The target was a DUF2258 domain-containing protein.

Target sequence: MPTLSTGLIIAGAYADKLRRTLFAQLSDRVKSGEIDSKEVARAAAEVNQLLFNIIVEDLKMNKGDVVRVRVDYEIEGSQIKWNYSTLQLEAFKRIDDNQVMDVVKKRIQELG

Starting binder sequence: SIIEELEEIEKMNPKDITYDMLIDIFEKYGYTEKAKDLKFLKEVDDKFDLKNLVKQYYWMLSDDVKEQ

Modelled complex:
Amino acid sequence: MPTLSTGLIIAGAYADKLRRTLFAQLSDRVKSGEIDSKEVARAAAEVNQLLFNIIVEDLKMNKGDVVRVRVDYEIEGSQIKWNYSTLQLEAFKRIDDNQVMDVVKKRIQELG
Amino acid sequence: SIIEELEEIEKMNPKDITYDMLIDIFEKYGYTEKAKDLKFLKEVDDKFDLKNLVKQYYWMLSDDVKEQ
């Protein structure tokens, strides 16, 4: 059962990365005619809609945050079937830049 | 701008939103890959929630502006 993984990616790019990764994994099957490119686009849109609801609406992540998505799928009769029970989402929220720089400045001042 | 046009579509009744509206906007602003994907979706499956799709594009394309 093949697995789609985006790797660690800026959250704002999750949908484009997922689409490009799925097309890359299935490129040989699209070239051979086993799977229609329209079906690959449909499958990507399906899971990206779910991920939008989770990443953006439920978790309220910002585009500068980081995610990693992993999910298995199978090819059944020239159709892509996501195995949503395998969906794993890792979510990493960026520490506020002002908070980070305040800490940096305090430590730098302690050196002098 | 594309952001202003997506904002106007997002305000519409979901049943009035069409693939052709989104395709036309993306072609107008040169987002040819997104327009191609929408053409694919239009041909394959019209079960997608187009208002959700508009929200995805709006979120993806809008700028994040840091508050000082």
């Amino acid at each position: 059962m093949p697995t789609l993984s985006t790797g660690l990616i800026i959250a704002g790019a999750y949908a484009d990365k997922l689409r490009r990764t799925l097309f890359a994994q299935l490129s040989d099957r699209v070239k051979s005619g086993e799977i229609d490119s329209k079906e690959v686009a449909r499958a990507a849109a399906e899971v990206n809609q779910l991920l939008f609801n989770i990443i953006v609406e439920d978790l309220k992540m910002n585009k500068g945050d980081v995610v990693r998505v992993r999910v298995d799928y199978e090819i059944e009769g020239s159709q892509i079937k996501w195995n949503y029970s395998t969906l794993q989402l890792e979510a990493f929220k960026r520490i506020d830049d002002n908070q980070v720089m305040d800490v940096v400045k305090k430590r730098i001042q302690e050196l002098g | 701008s594309i952001i202003e046009e997506l904002e106007e579509i997002e305000k519409m009744n979901p049943k009035d939103i069409t693939y052709d509206m989104l395709i036309d906007i993306f072609e107008k602003y040169g987002y040819t890959e997104k327009a191609k994907d929408l053409k694919f979706l239009k041909e394959v499956d019209d079960k997608f929630d187009l208002k959700n799709l508009v929200k995805q594009y709006y979120w993806m394309l809008s700028d994040d502006v840091k508050e000082q």

All structures and binding effects described here were predicted by computation, and none was measured in a laboratory.

The first variant carried Val44Leu, in binder helix 3, where valine rested against target Lys38 and Arg42. When this replacement went into the binder, predicted affinity fell sharply, so the starting design remained the reference, the best design so far. The variant could not be placed reliably on the target. Leucine's longer, forked side chain may have fitted poorly between those target residues.

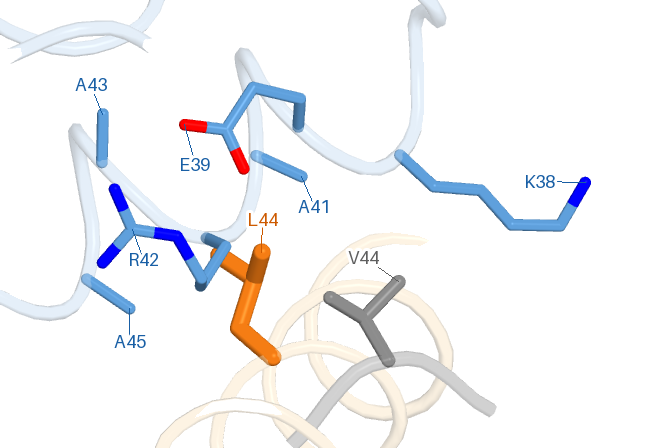
Val44Leu overlaid on the reference pose, with the old side chain gray, the new one orange and target residues, including Lys38 and Arg42, blue. Dashes in these pictures mark polar contacts in a single prediction; some don't hold up in repeat predictions, and the text doesn't count them.

Glu43Asp shortened a helix 3 side chain that lay against target Lys38 and formed a salt bridge with it. The variant's computed affinity seemed about the same as that of the reference, which was kept. Aspartate preserved both interactions, probably because the flexible lysine could reach either acid.

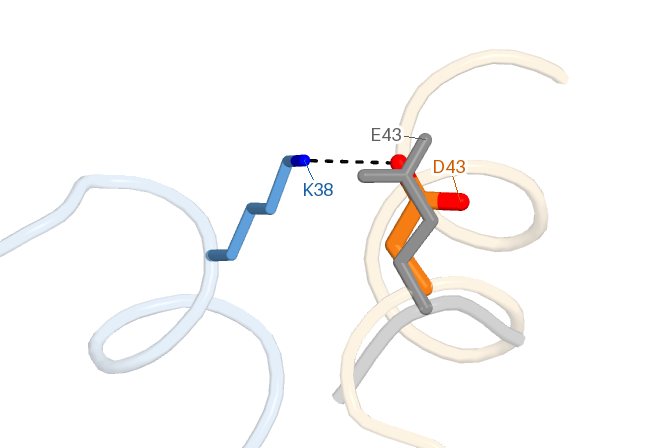
Glu43Asp beside target Lys38.

Asp64Glu lengthened a binder loop residue that touched target Lys63. With this replacement, predicted binding held roughly steady, and the reference stood. Glutamate found no lasting partner, suggesting that the original contact contributed little.

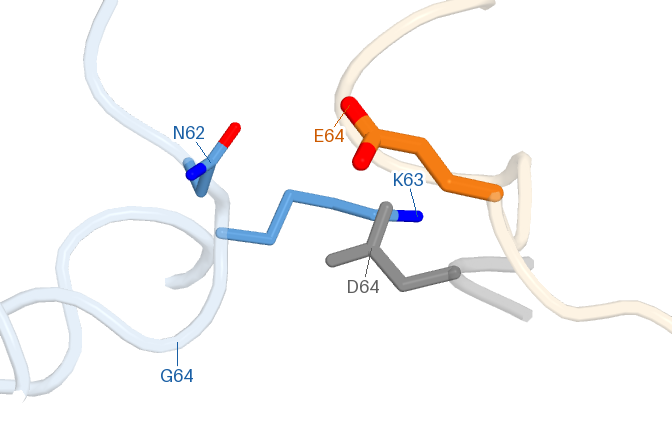
Asp64Glu with target Asn62, Lys63 and Gly64.

Asp45Tyr+Phe48Met changed the loop after binder helix 3. Asp45 had no regular contact, while Phe48 lay against target Arg42, Ala45 and Glu46. Bearing both replacements, the binder was predicted to bind more strongly and became the reference. Tyr45 took over phenylalanine's partners, and Met48 settled against target Ala45 and Gln49, although binder Glu33 lost its packing and salt bridge with target Arg19. The pair probably covered this target helix more fully, but neither replacement could be credited alone.

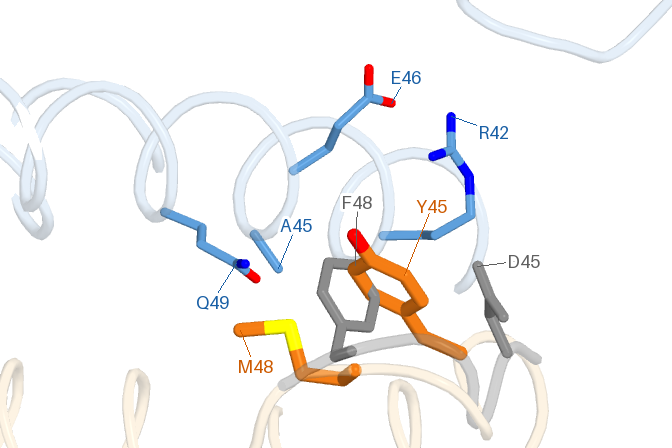
Asp45Tyr+Phe48Met with target Arg42, Ala45, Glu46 and Gln49.

Gln56Asn shortened a residue in binder helix 4 that leaned on target Phe52. With it in place, the binder was expected to bind far worse, and the replacement was dropped. Asparagine still touched Phe52 and added a hydrogen bond to target Tyr14, so the contacts did not explain the loss. An extra hydrogen bond was no guarantee of a better design.

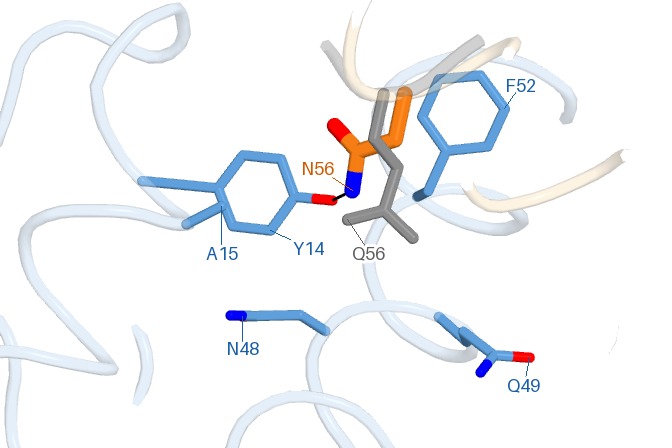
Gln56Asn with target Tyr14, Asn48, Gln49 and Phe52.

Leu41Pro+Lys66Arg altered a helix 3 leucine that met target Ala41 and Ala45, along with a loop lysine that had no steady partner. When both went into the binder, predicted affinity dropped steeply, and the reference was retained. No dependable bound arrangement emerged. Proline lacks the backbone hydrogen that helps hold a helix together, making it the likelier cause, though it was not tested separately.

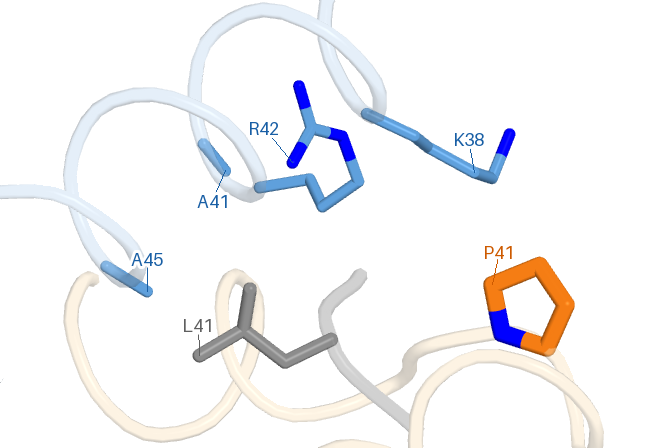
Leu41Pro overlaid on the reference pose near target Ala41 and Ala45.

Leu41Phe+Trp59Leu replaced the same leucine and a helix 4 tryptophan. Binder Trp59 nestled among target Ala11, Gly12, Tyr14, Phe52, Val56 and Lys63, with a backbone hydrogen bond to that lysine. The variant's modelled affinity appeared far lower than that of the reference, and it was discarded. Its position on the target was uncertain. Leucine may have underfilled the tryptophan's site, phenylalanine may have crowded target Ala41 and Ala45, or both.

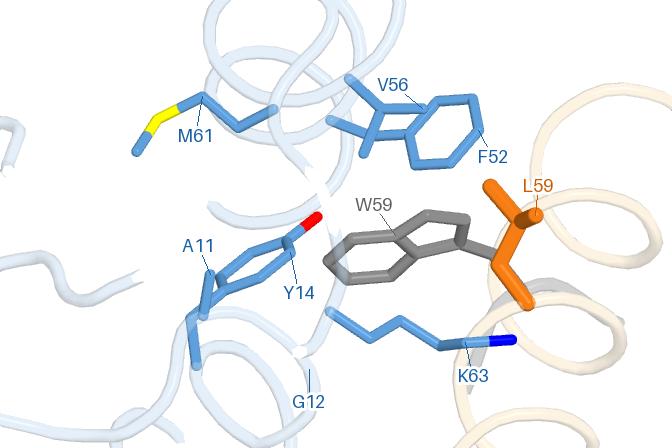
Trp59Leu overlaid on the reference pose among target Ala11, Gly12, Tyr14, Phe52, Val56 and Lys63.

Phe40Glu+Gln56Asn put an acid in place of a helix 3 ring that covered target Lys38 and Ala41, and again shortened the glutamine beside target Phe52. With this pair, computed binding weakened greatly, leaving the reference unchanged. Glu40 traded the ring's packing for a salt bridge to target Arg19, while Asn56 again met target Tyr14 and Phe52. Binder Asp64 gained packing and a hydrogen bond with target Lys63, but binder Asn52 and Trp59 lost their packing against target Gln49 and Phe52, respectively. Gln56Asn alone had produced a large loss, so the effect of Phe40Glu remained unclear.

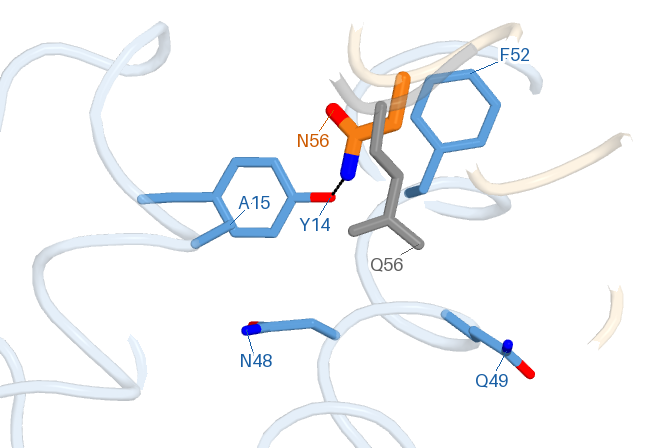
Gln56Asn in the paired variant, with target Tyr14, Gln49 and Phe52.

Met48Tyr put a ring at the binder loop position touching target Ala45 and Gln49. With tyrosine in place, the binder was predicted to bind much worse, so methionine stayed. The complex could not be modelled with confidence. Phenylalanine had fitted here before binder Tyr45 arrived, so perhaps two rings competed for one patch, or the added hydroxyl was poorly accommodated.

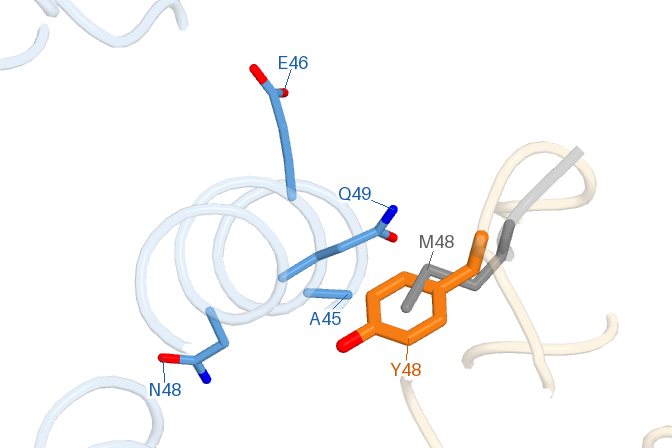
Met48Tyr with target Ala45, Glu46, Asn48 and Gln49.

Val44Met revisited the binder valine lying against target Lys38 and Arg42. When methionine went in, predicted affinity fell, and valine was retained. Methionine kept both partners and also reached target Glu39. Together with Val44Leu, this suggested a site suited to a compact side chain, with flexible methionine perhaps easier to accommodate than leucine.

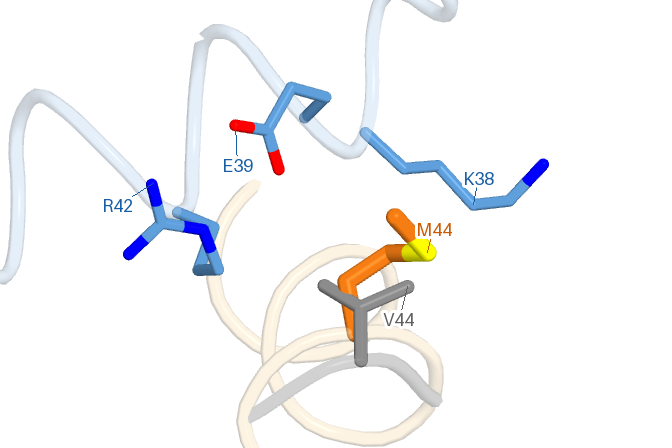
Val44Met with target Lys38, Glu39 and Arg42.

Val44Asp+Ser62Glu placed acids at that valine and at a binder loop serine that hydrogen-bonded to target Lys63. The variant's computed affinity seemed far below that of the reference, and neither replacement was kept. No trustworthy binding geometry was found. Despite the positive charges on target Lys38 and Arg42, their hydrocarbon stems may have favored a nonpolar neighbor, although Ser62Glu could also have contributed.

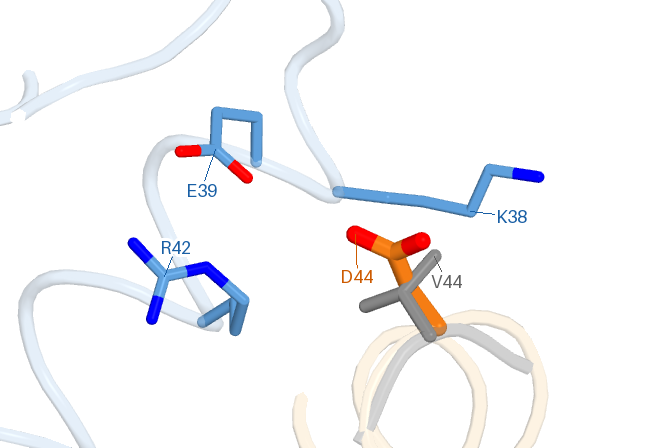
Val44Asp with target Lys38, Glu39 and Arg42.

Lys34Glu+Trp59Phe reversed the charge of a helix 3 lysine salt-bridged to target Asp16 and shrank the binder ring beside target Tyr14 and Phe52. With these replacements, modelled binding weakened, and the reference stood. Glu34 had no stable partner. Phe59 kept most of tryptophan's packing and reached target Asn62, but lost target Tyr14 and the backbone hydrogen bond to target Lys63. Binder Gln56 also picked up target Asn48. Either the broken salt bridge or the smaller ring could have accounted for the decline.

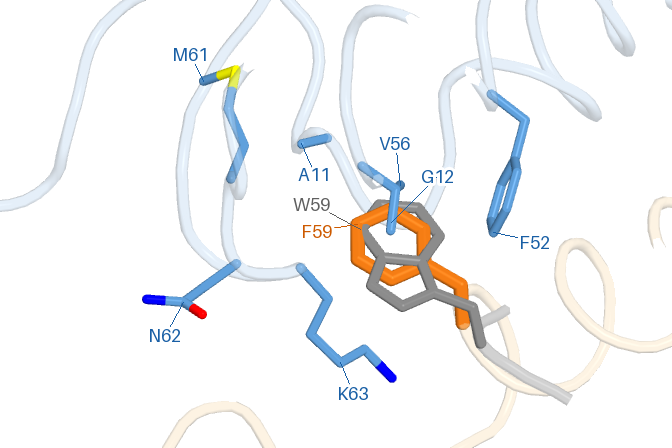
Trp59Phe among target Ala11, Gly12, Phe52, Val56, Asn62 and Lys63.

Lys55Leu+Lys66Leu removed two positive charges from the binder. Lys55, in helix 4, lay against target Phe52 and formed a salt bridge with target Glu57, whereas Lys66 had no persistent contact. Bearing both leucines, the binder was expected to bind less strongly, and the variant was set aside. Leu55 kept only the Phe52 contact, Leu66 remained unengaged, and binder Asp49 gained a backbone hydrogen bond to target Gln49. The missing salt bridge was a plausible cause, though no variant isolated it.

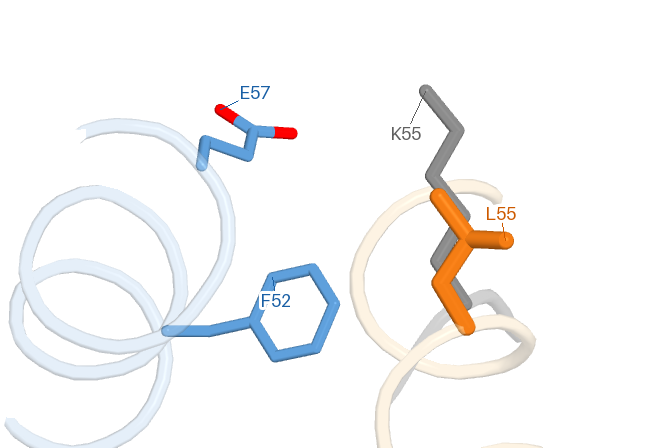
Lys55Leu with target Phe52 and Glu57.

Val65Gly removed a binder loop side chain that touched target Lys63. With glycine in place, the binder was predicted to bind about equally well, and the reference was kept. Glycine made no sustained contact, so packing from this position, like that from neighboring Asp64, appeared dispensable.

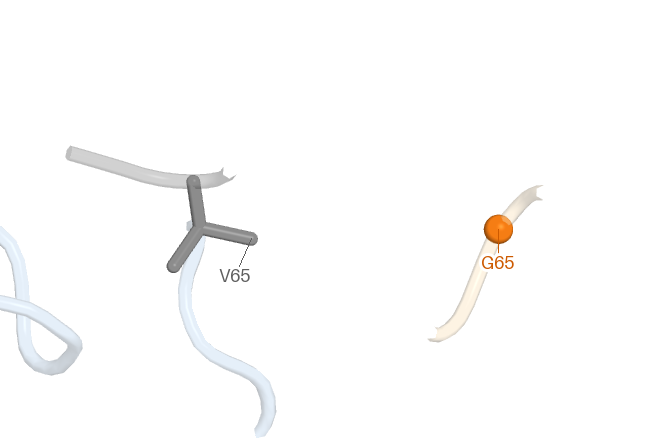
Val65Gly with the earlier binder overlaid on the variant's pose and no target residue near enough to be drawn.

Asp49Glu extended a binder loop residue that only grazed target Gln49. When glutamate went in, computed affinity fell a long way, so aspartate stayed. The variant had no well-defined placement on the target, and so faint an original contact did not explain the loss. Aspartate may instead have helped shape the binder's own loop ahead of helix 4.

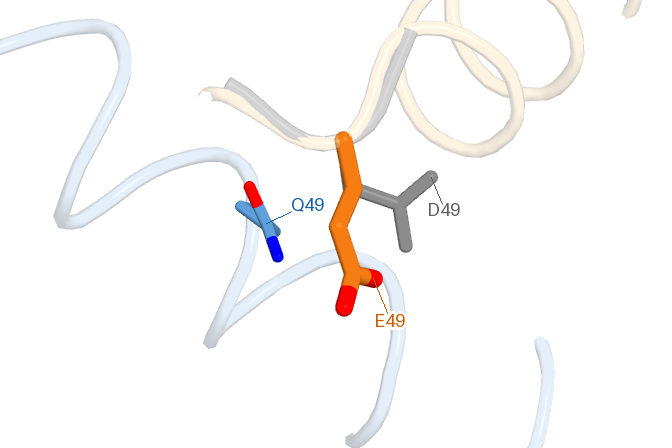
Asp49Glu overlaid on the reference pose beside target Gln49.

Phe40Asp+Tyr45Asp exchanged two binder rings for acids. Phe40 covered target Lys38 and Ala41, and Tyr45 covered target Arg42, Ala45 and Glu46. The variant's predicted affinity appeared lower than that of the reference, and both rings were retained. Asp40 touched only Lys38, and Asp45 had no steady partner. Elsewhere, binder Asp49 gained a backbone hydrogen bond to target Gln49, and binder Asp64 met target Lys63. Lost aromatic packing probably mattered, but each ring's share was unknown.

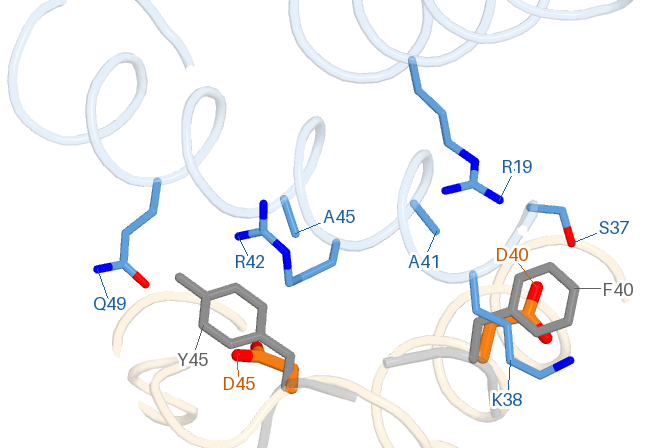
Phe40Asp+Tyr45Asp with target Lys38, Ala41, Arg42 and Ala45.

Asp37Asn neutralized a binder helix 3 residue that pressed against target Arg19 and formed a salt bridge with it. With this replacement, predicted binding improved, and the variant became the reference. Asn37 only brushed target Arg19 and Ala41, while binder Glu33 regained its salt bridge to that arginine. Binder Lys34 came close to the like-charged Arg19, and binder Met48 lost contact with target Gln49. The arginine may have paired more favorably with Glu33, but these mixed changes did not clearly explain the gain.

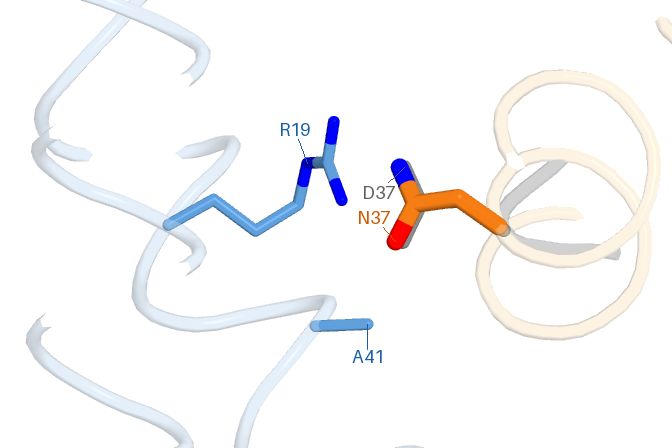
Asp37Asn with target Arg19 and Ala41.

The best design overall carried Asp37Asn+Asp45Tyr+Phe48Met. It was predicted to bind far better than the starting binder, and its interface was modelled with confidence.

Final binder sequence: SIIEELEEIEKMNPKDITYDMLIDIFEKYGYTEKAKNLKFLKEVYDKMDLKNLVKQYYWMLSDDVKEQ

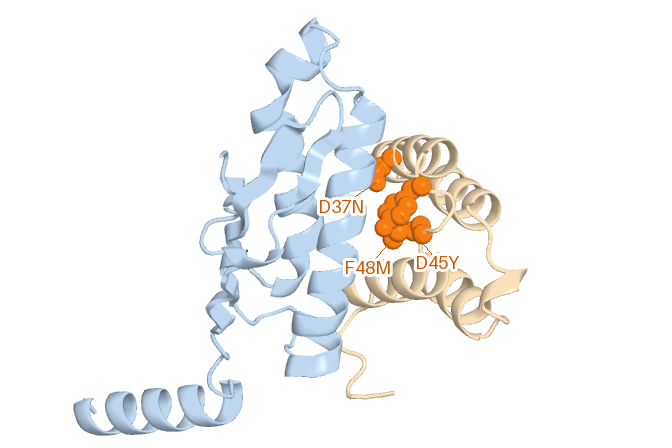
The final complex, with the target pale blue, the binder pale orange and the side chains from Asp37Asn+Asp45Tyr+Phe48Met as orange spheres.

Taken together, the predictions favored a binder that covered two patches with largely nonpolar side chains. Along the target helix from Ser37 to Glu46, this meant an aromatic Phe40, an aliphatic Leu41, a compact Val44, and the Tyr45 ring paired with a flexible Met48. At the patch around target Tyr14, Phe52 and Val56, it meant the large Trp59 ring, supported by Lys55 and a full-length Gln56. The evidence for binder positions 40, 41, 45, 55 and 59 came only from paired replacements and was less certain.

Around those patches, the favored design paired binder Glu33, Lys34, Glu43 and Lys55 with target Arg19, Asp16, Lys38 and Glu57, respectively, and had a neutral amide at position 37. Either acid served at binder positions 43 and 64, and position 65 tolerated glycine. The predictions argued against enlarging binder Val44, shortening Gln56, lengthening Asp49 or adding Tyr48 alongside Tyr45. More tentatively, they disfavored proline in helix 3, a smaller side chain at position 59, acids in place of the nonpolar contacts, and loss of the salt bridges made by binder Lys34 and Lys55.